An exposed protein surface that mixes greasy and charged groups poses a chemical problem: a binder must cover the nonpolar parts while replacing the water it strips from the polar ones. The site here, on the bacterial bleomycin resistance protein, was such a surface, built largely from strands and loops. The binder was a nanobody.

Target sequence: MTFTSLTPMLRCADLTTALAFYTETLAFRLDGGAVATGWVSLRHGPLALMLAAHHTEADTSIASAACSLYFRTDEVDAWWQQLHPHGRIVYPLQDFAYGMREFAIRDPDGHLLQFGQALCR

Starting nanobody: QVQLVESGGRLVQTGGSLRLSCAASGDISSINSMGWFRQAPGKEREFVAAIVLADGTTYYADSVAGRFTISRDNAKNTVALQMNSLKPEDTAIYYCAAWRKISPAHLFDYWGQGTQVTVSS

Predicted structure:
């Protein structure tokens, strides 16, 4: 038995704001749903992501688990230049001993987004 | 355990200068970078400047670029923020931060208690 796909879903306090960030800042494309329906499906090349509005009654009793996304890229310096003026910086672009050049920001809901490029050996 | 102690915050007039200092102590050999954040009343904490300890690379928020300079003293494990051409909108609590990251999954951040900078008109 196998799974066919995995799509993360992020809960958002303000779906309009989150949709704008992921489409305008992170270049995701809307591929399903709508703000009016309380959820959206997004795509960035082979990547899929869903955002869902926080439902005040149904969802508030569920403990919100912190989630992080790690984006791998061959263009981490270019992403840093585009994102650092607009993102809430967690740590700045640098090389790490585990072989990655990385930075991190938080999205509008406080989710950690990391962006990493493998260093040459 | 890493402890960060800021100093140098005070009242200054518009157009003036101020130098903040942050001393790191404890297990500092694993710190990758250090930096400064600030929080004005009623606003979110925002990035100001950072320095990568391995190679001395510096980063600045657009709002302070050209006016603020981050530097380090290798012998003392101290970073400083030289703030020139101060404006009333620079009024905030300034926090020193340090980051230790030993894997893609393990971020350790350390924060000082903050130092108040007030710029009067």
């Amino acid at each position: 038995m196998t799974f066919t796909s995995l799509t993360p879903m992020l809960r958002c306090a303000d779906l309009t704001t989150a949709l704008a960030f992921y489409t305008e800042t992170l270049a995701f494309r809307l591929d399903g749903g709508a703000v009016a329906t309380g959820w959206v499906s997004l795509r960035h090349g082979p990547l899929a992501l869903m955002l869902a509005a926080h439902h005040t009654e149904a969802d508030t009793s569920i403990a919100s688990a912190a989630c992080s996304l790690y984006f791998r890229t061959d263009e981490v310096d270019a992403w840093w230049q585009q994102l650092h003026p607009h993102g809430r910086i967690v740590y700045p672009l640098q090389d790490f001993a585990y072989g990655m050049r990385e930075f991190a920001i938080r999205d509008p809901d406080g989710h950690l987004l990391q962006f990493g490029q493998a260093l040459c050996r | 355990q890493v402890q960060l102690v800021e100093s140098g915050g005070r009242l200054v007039q518009t157009g003036g200068s101020l130098r903040l200092s942050c001393a790191a102590s404890g297990d500092i050999s694993s710190i990758n970078s250090m930096g400064w954040f600030r929080q004005a009343p009623g606003k979110e904490r925002e990035f100001v400047a950072a320095i990568v300890l391995a190679d001395g690379t510096t980063y600045y928020a657009d709002s302070v670029a050209g006016r603020f300079t981050i530097s380090r003293d290798n012998a003392k494990n101290t970073v400083a923020l030289q703030m020139n051409s101060l404006k009333p909108e620079d009024t905030a609590i300034y926090y020193c931060a340090a980051w230790r990251k030993i894997s893609p999954a393990h971020l350790f951040d350390y924060w000082g208690q903050g130092t108040q900078v007030t710029v009067s008109s």

Residues are numbered sequentially along each chain, without an antibody numbering scheme. All structures and outcomes were computed, and none was measured in an experiment. Each trial altered the best design so far, called the reference, and was compared with it.

## Trial 1: positions 52 and 102

The nanobody's Val52 was changed to Thr and Ile102 to Arg. Val52, in CDR2, had rested against the target's Gln94, while Ile102, in CDR3, only grazed its Tyr98. The pair came out behind in the prediction and was dropped. No reliable binding arrangement emerged, so neither substitution could be singled out.

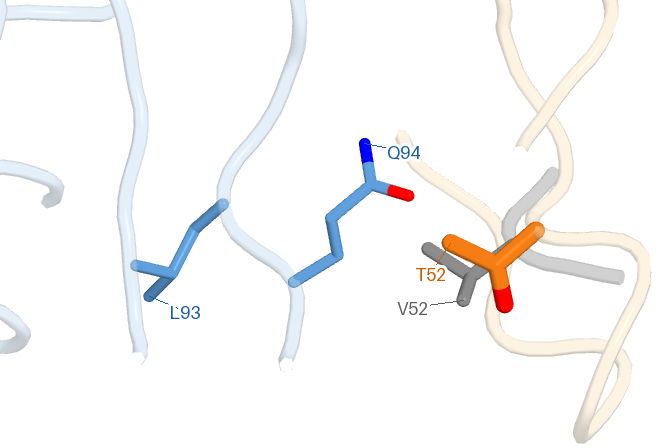
Val52 to Thr near the target's Leu93 and Gln94, with the old side chain gray, the new one orange and target residues blue. Here and below, any dashes link polar atoms that lie close in one sampled model; the text goes by what most predictions agree on, which may be fewer bonds.

## Trial 2: position 54

Ala54 to Ser altered a CDR2 residue with no lasting target contact. The prediction was essentially unchanged, and Ala stayed. Serine found no partner either, so its hydroxyl probably just faced water.

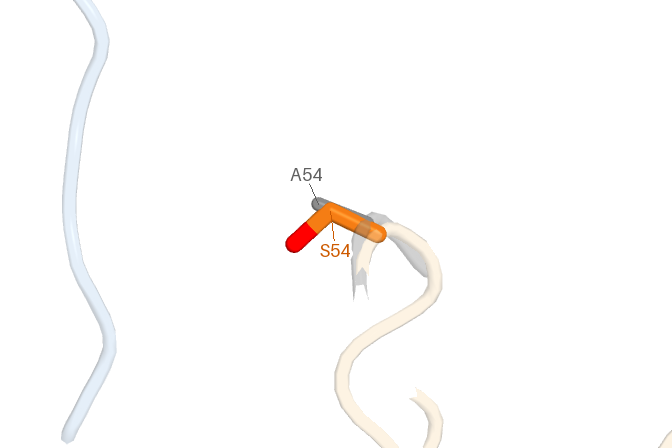
Ala54 to Ser, with no target residue close enough to draw.

## Trial 3: position 109

Asp109 to Glu lengthened a CDR3 side chain that had made no steady contact. This was expected to help, and the design became the reference. Glu109 formed a salt bridge with the target's Arg106, plausibly because the extra methylene brought the carboxylate within reach. Elsewhere, the nanobody's Phe37 met the target's Ile89, its Leu107 met Leu112, and its Lys101 hydrogen-bonded to Gln114, so the benefit need not have come from the bridge alone.

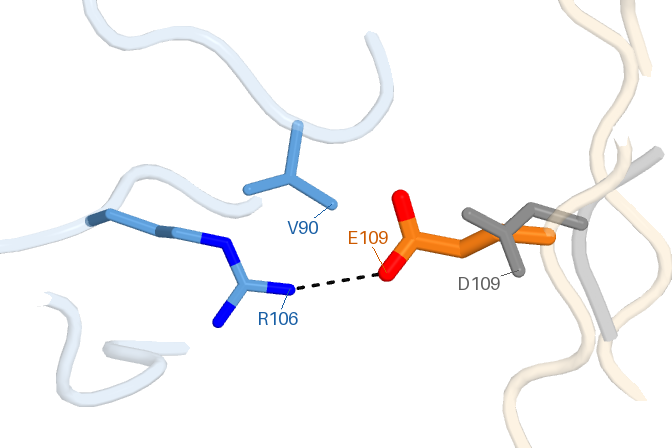
Asp109 to Glu, with the target's Val90 and Arg106.

## Trial 4: position 32

In CDR1, Asn32 to Tyr replaced a residue lying against the target's Phe96. The variant came out far behind in the prediction and was discarded. Tyrosine touched both Phe96 and Ala97, but the nanobody's Lys101 lost Gln114 and its Leu107 lost Leu112. The bulky ring may have shifted the nanobody, gaining local contact at CDR3's expense.

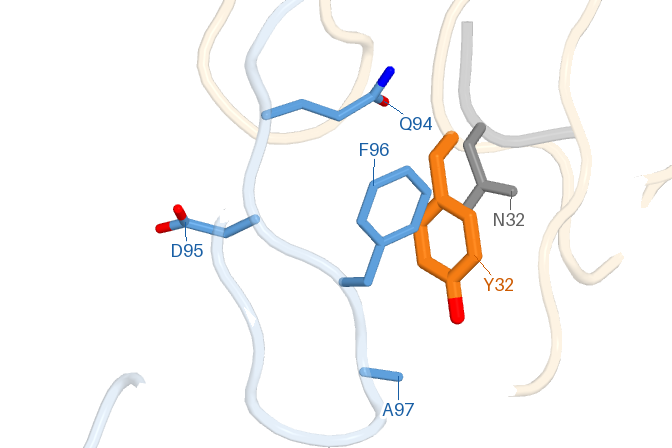
Asn32 to Tyr beside the target's Gln94, Asp95, Phe96 and Ala97.

## Trial 5: positions 32, 50 and 59

This trial combined Asn32 to Glu, Ala50 to Leu and Tyr59 to Ile. Asn32 had touched the target's Phe96. In CDR2, Ala50 had sat against its Pro92, while Tyr59 covered Trp80, Pro92 and Leu93 and hydrogen-bonded to the Leu93 backbone. The combination was expected to hurt greatly and was rejected. The complex could not be modelled with confidence. Crowding at Pro92, a new charge beside Phe96 and loss of the tyrosine were all possible causes.

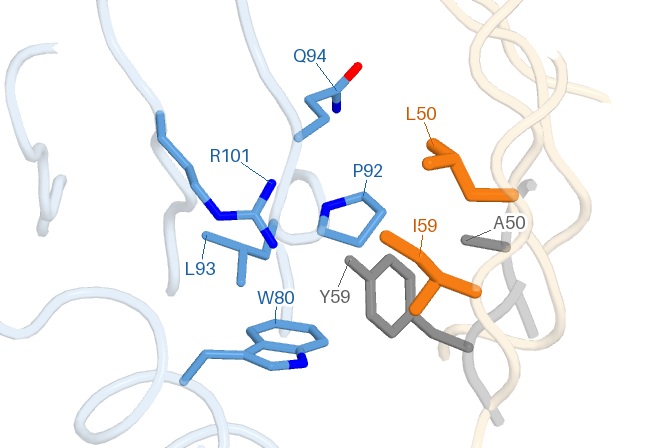
Tyr59 to Ile and Ala50 to Leu, with the target's Trp80, Pro92, Leu93, Gln94 and Arg101.

## Trial 6: positions 53 and 100

Leu53 to Trp in CDR2 came with Arg100 to Val in CDR3. Neither original residue had held a target contact. The variant finished about level in the prediction and was not kept. The replacements also stayed clear of the target, which probably explained the indifference, although the nanobody's Leu107 slipped off the target's Leu112.

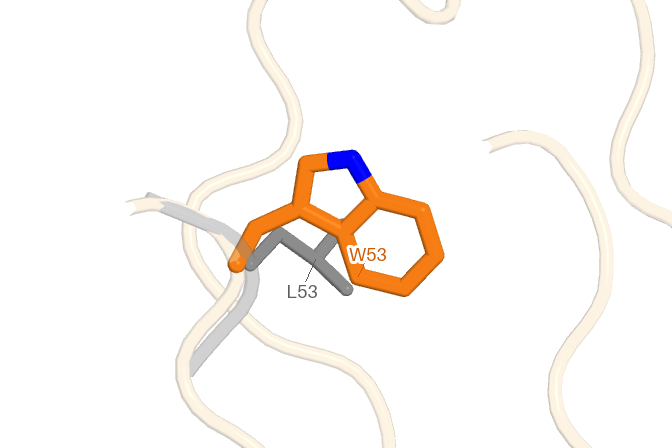
Leu53 to Trp, with no target residue within drawing range.

## Trial 7: position 107

Leu107 to Asp replaced a CDR3 side chain nestled against the target's Tyr91 and Leu112. It came out behind in the prediction, so Leu remained. Aspartate merely brushed Leu112, and other contacts went too: the nanobody's Phe37, Trp99 and Lys101 lost their respective links to Ile89, Pro92 and Tyr98. A short, charged group is costly to remove from water and probably suited this nonpolar patch poorly.

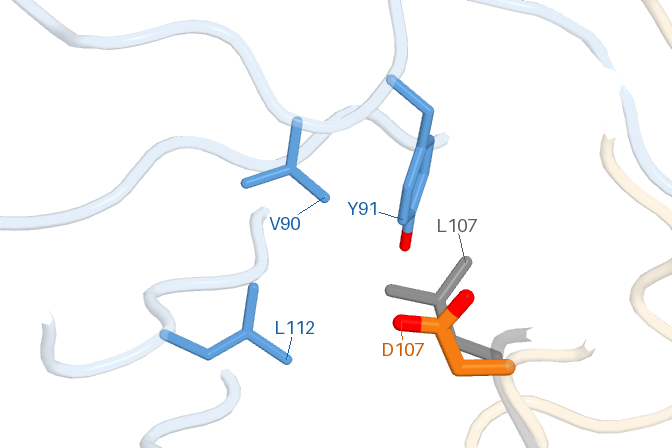
Leu107 to Asp among the target's Val90, Tyr91 and Leu112.

## Trial 8: positions 52 and 99

Val52 to His was paired with Trp99 to Phe. Val52 had touched the target's Gln94, and Trp99, in CDR3, had spanned its Val90, Tyr91 and Pro92 while hydrogen-bonding to the Val90 backbone. These substitutions were expected to hurt and were set aside. His52 still reached Gln94, but Phe99, with no hydrogen-bond donor in its ring, kept only its packing against Val90. The nanobody's Phe37 also left Ile89, and its Tyr59 packed less against Leu93. Losing contacts without replacing them may have been the cost, though either substitution could have contributed.

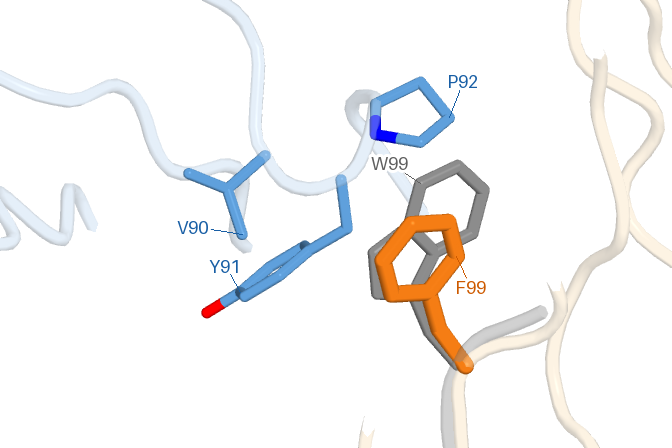
Trp99 to Phe, with the target's Val90, Tyr91 and Pro92.

## Trial 9: positions 34 and 99

Met34 to Val accompanied Trp99 to Ile. Met34, in CDR1, had no steady contact, whereas Trp99 lay along the target's Val90 to Pro92 and bonded to the backbone there. The pair came out ahead in the prediction and was carried forward. Val34 remained off the target, and Ile99 settled against its Tyr91 and Phe96. The contacts gained in trial 3 by the nanobody's Phe37, Lys101 and Leu107 disappeared. A branched aliphatic group may have fitted the two aromatic rings well, but an indirect effect of Val34 could not be excluded.

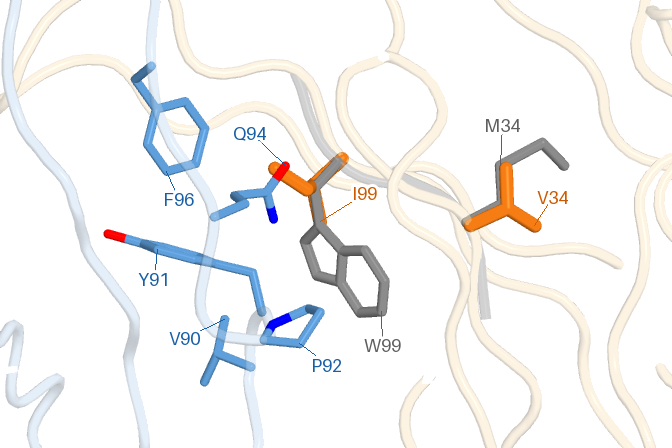
Trp99 to Ile and Met34 to Val, with the target's Val90, Tyr91, Pro92, Gln94 and Phe96.

## Trial 10: position 53

Leu53 to Trp was now tried alone, again replacing a residue out of touch with the target. It made no appreciable difference to the prediction, and Leu was retained. Even this large ring found no partner, suggesting that the position lay outside the interface.

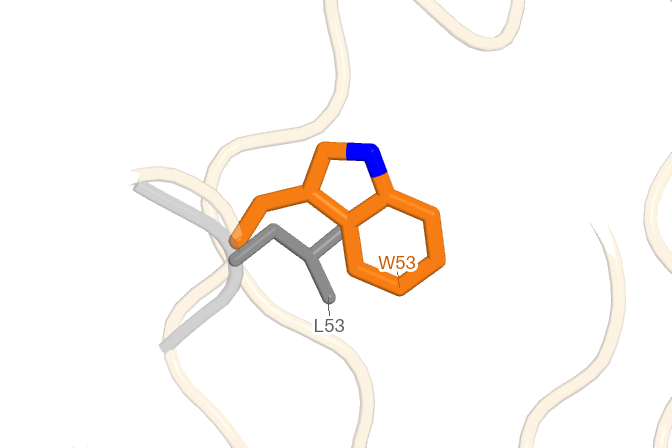
Leu53 to Trp, with no target residue near enough to show.

## Trial 11: position 109

Glu109 to Val replaced the nanobody's salt-bridge partner for the target's Arg106. The predicted result was about even, and Glu stayed. Valine made no steady contact, so the bridge appeared dispensable in this reference. Exposed ion pairs often yield little net gain, because water already solvates both charges well.

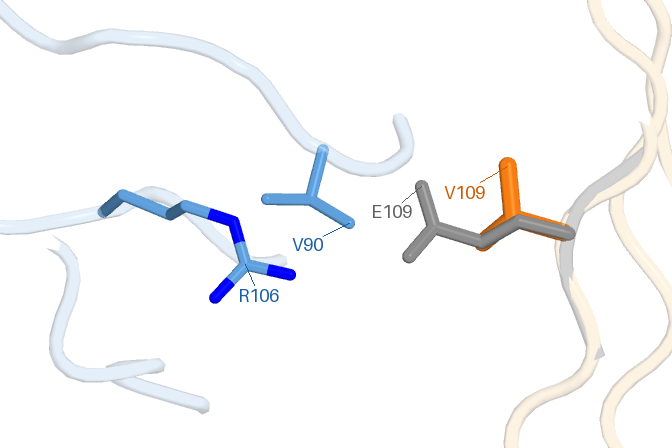
Glu109 to Val near the target's Val90 and Arg106.

## Trial 12: positions 33, 102 and 108

The substitutions were Ser33 to Asn, Ile102 to Arg and Phe108 to Ser. Ser33, in CDR1, had hydrogen-bonded to the target's Gln94. In CDR3, Ile102 skimmed its Tyr98 and Phe108 made no lasting contact. Together they were expected to help, and all three entered the reference.

Asn33 kept the Gln94 bond and added packing against Pro92, while Arg102 still only skimmed Tyr98 and Ser108 stayed off the target. The nanobody's Lys101 regained Gln114, and its Leu107 regained Leu112. Asparagine's longer reach offered a plausible explanation, though it was not isolated. Arg102 was tolerated here, which cast suspicion on Thr52 in trial 1.

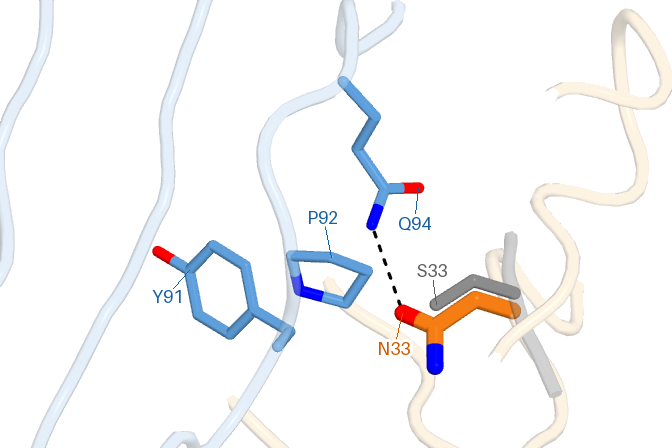
Ser33 to Asn beside the target's Tyr91, Pro92 and Gln94.

## Trial 13: positions 32 and 33

Asn32 to Tyr was combined with Asn33 to Ser. The first residue had touched the target's Phe96, and the second its Pro92 and Gln94. In the prediction this variant came out behind, and both asparagines stayed. Ser33 preserved the local contacts, and Tyr32 added a hydrogen bond to the target's Ala97 backbone. However, the nanobody's Lys101 lost its hydrogen bonds to Tyr91, Tyr98 and Gln114. The resemblance to trial 4 suggested that tyrosine at 32 disturbed CDR3.

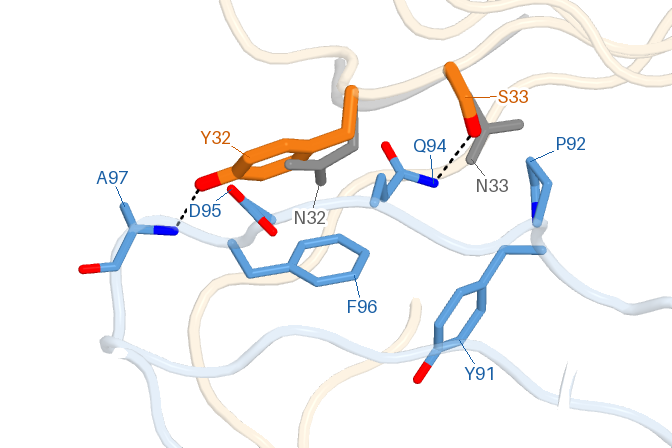
Asn33 to Ser and Asn32 to Tyr, with the target's Tyr91, Pro92 and Gln94 through Ala97.

## Trial 14: positions 32, 101 and 103

Asn32 to Ser, Lys101 to Leu and Ser103 to Phe were made together. Asn32 had leaned on the target's Phe96, and Ser103, in CDR3, had grazed its Tyr98. Lys101 had packed against Tyr91 and Phe96, hydrogen-bonded to Tyr91, Tyr98 and Gln114, and formed a salt bridge with Glu102. The set was expected to hurt and was not adopted.

Leu101 lay against the target's Tyr91, Phe96 and Tyr98 but could make none of those polar bonds. Ser32 only brushed Gln94 and Phe96, and Phe103 only brushed Tyr98. Losing lysine's charged tip was the likeliest cause, although the other substitutions may have shared in it.

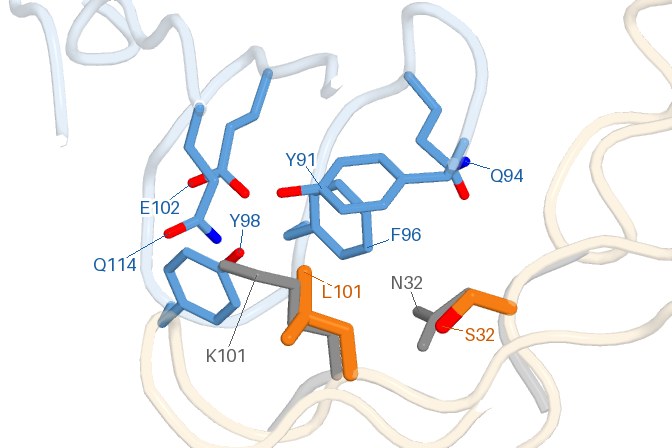
Lys101 to Leu and Asn32 to Ser, with the target's Tyr91, Gln94, Phe96, Tyr98, Glu102 and Gln114.

## Trial 15: positions 59 and 103

Tyr59 to Gln came with Ser103 to Trp. Tyr59 had engaged the target's Trp80, Pro92 and Leu93, while Ser103 scarcely reached its Tyr98. The design came out behind in the prediction, leaving the reference as it was.

Gln59 hydrogen-bonded to Trp80 and still packed against it and Pro92, but lost Leu93. Trp103 reached the target's Tyr70 and Tyr98, and the nanobody's Asp62 bonded to His84. Meanwhile, its Ile99, Lys101 and Pro104 lost packing against Phe96, Tyr91 and Tyr98, respectively. New contacts at the edges apparently failed to repay losses at the centre.

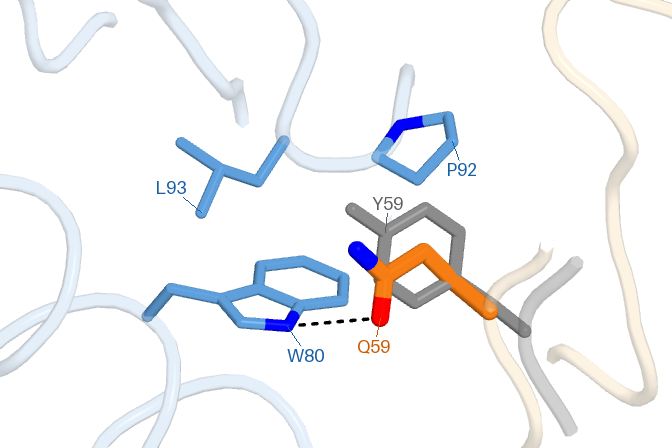
Tyr59 to Gln, with the target's Trp80, Pro92 and Leu93.

## Trial 16: positions 33 and 109

Asn33 to Ala was paired with Glu109 to Trp. Asn33 had touched the target's Pro92 and bonded to its Gln94, and Glu109 had paired with its Arg106. This was expected to hurt badly, and neither substitution was kept. Ala33 hardly reached Gln94, while Trp109 lay against Val90. The nanobody's Ala50 left Pro92, and its Lys101 lost bonds to Tyr91 and Gln114. Since valine at 109 had been tolerated, the missing Gln94 bond or tryptophan's bulk seemed a likelier cause than the missing salt bridge.

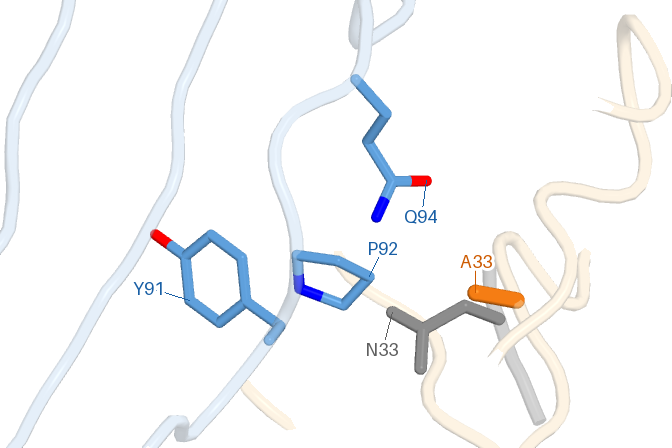
Asn33 to Ala near the target's Tyr91, Pro92 and Gln94.

## The resulting design

The best design overall was that of trial 12, carrying Ser33 to Asn, Met34 to Val, Trp99 to Ile, Ile102 to Arg, Phe108 to Ser and Asp109 to Glu. It came out far ahead of the start in the prediction, with a confidently modelled interface.

Final nanobody: QVQLVESGGRLVQTGGSLRLSCAASGDISSINNVGWFRQAPGKEREFVAAIVLADGTTYYADSVAGRFTISRDNAKNTVALQMNSLKPEDTAIYYCAAIRKRSPAHLSEYWGQGTQVTVSS

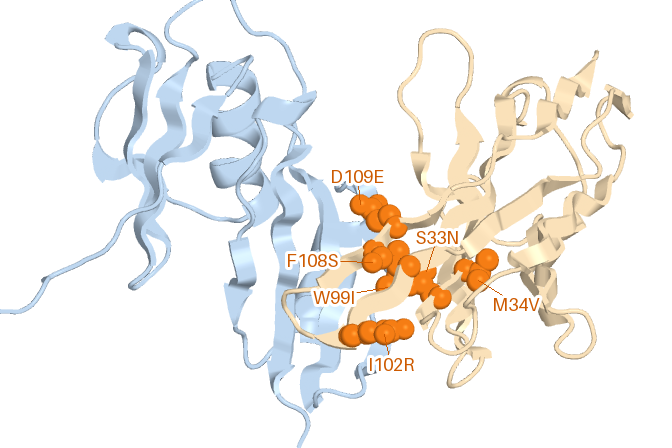
The final complex, with the target pale blue, the nanobody pale orange and side chains that differ from the start as orange spheres.

## What this target asked of a binder

The predictions favored nonpolar side chains, Ile99 and Leu107, around the target's Tyr91, Phe96 and Leu112. Alongside them they favored Lys101, whose hydrocarbon stem could lie against rings while its charged tip reached Glu102 and nearby polar groups.

Along the target's Pro92 to Phe96 stretch, the favored designs had compact Asn32, a hydrogen-bonding residue at 33, small Ala50, nonpolar Val52 and aromatic Tyr59, though most of this evidence came from combined substitutions. The nanobody's Glu44, Phe47 and Pro104 also contacted the target, at Arg88, Ile89 and the Tyr70/Tyr98 pair respectively, but were never varied. Glu outperformed Asp at 109, yet its salt bridge later proved optional, and the changes tried at 53, 54 and 100 mattered little.

The clearest things to avoid were tyrosine at 32 and aspartate at 107. More generally, the predictions disfavored adding bulky groups whose new contacts came at the expense of the network around the nanobody's Lys101.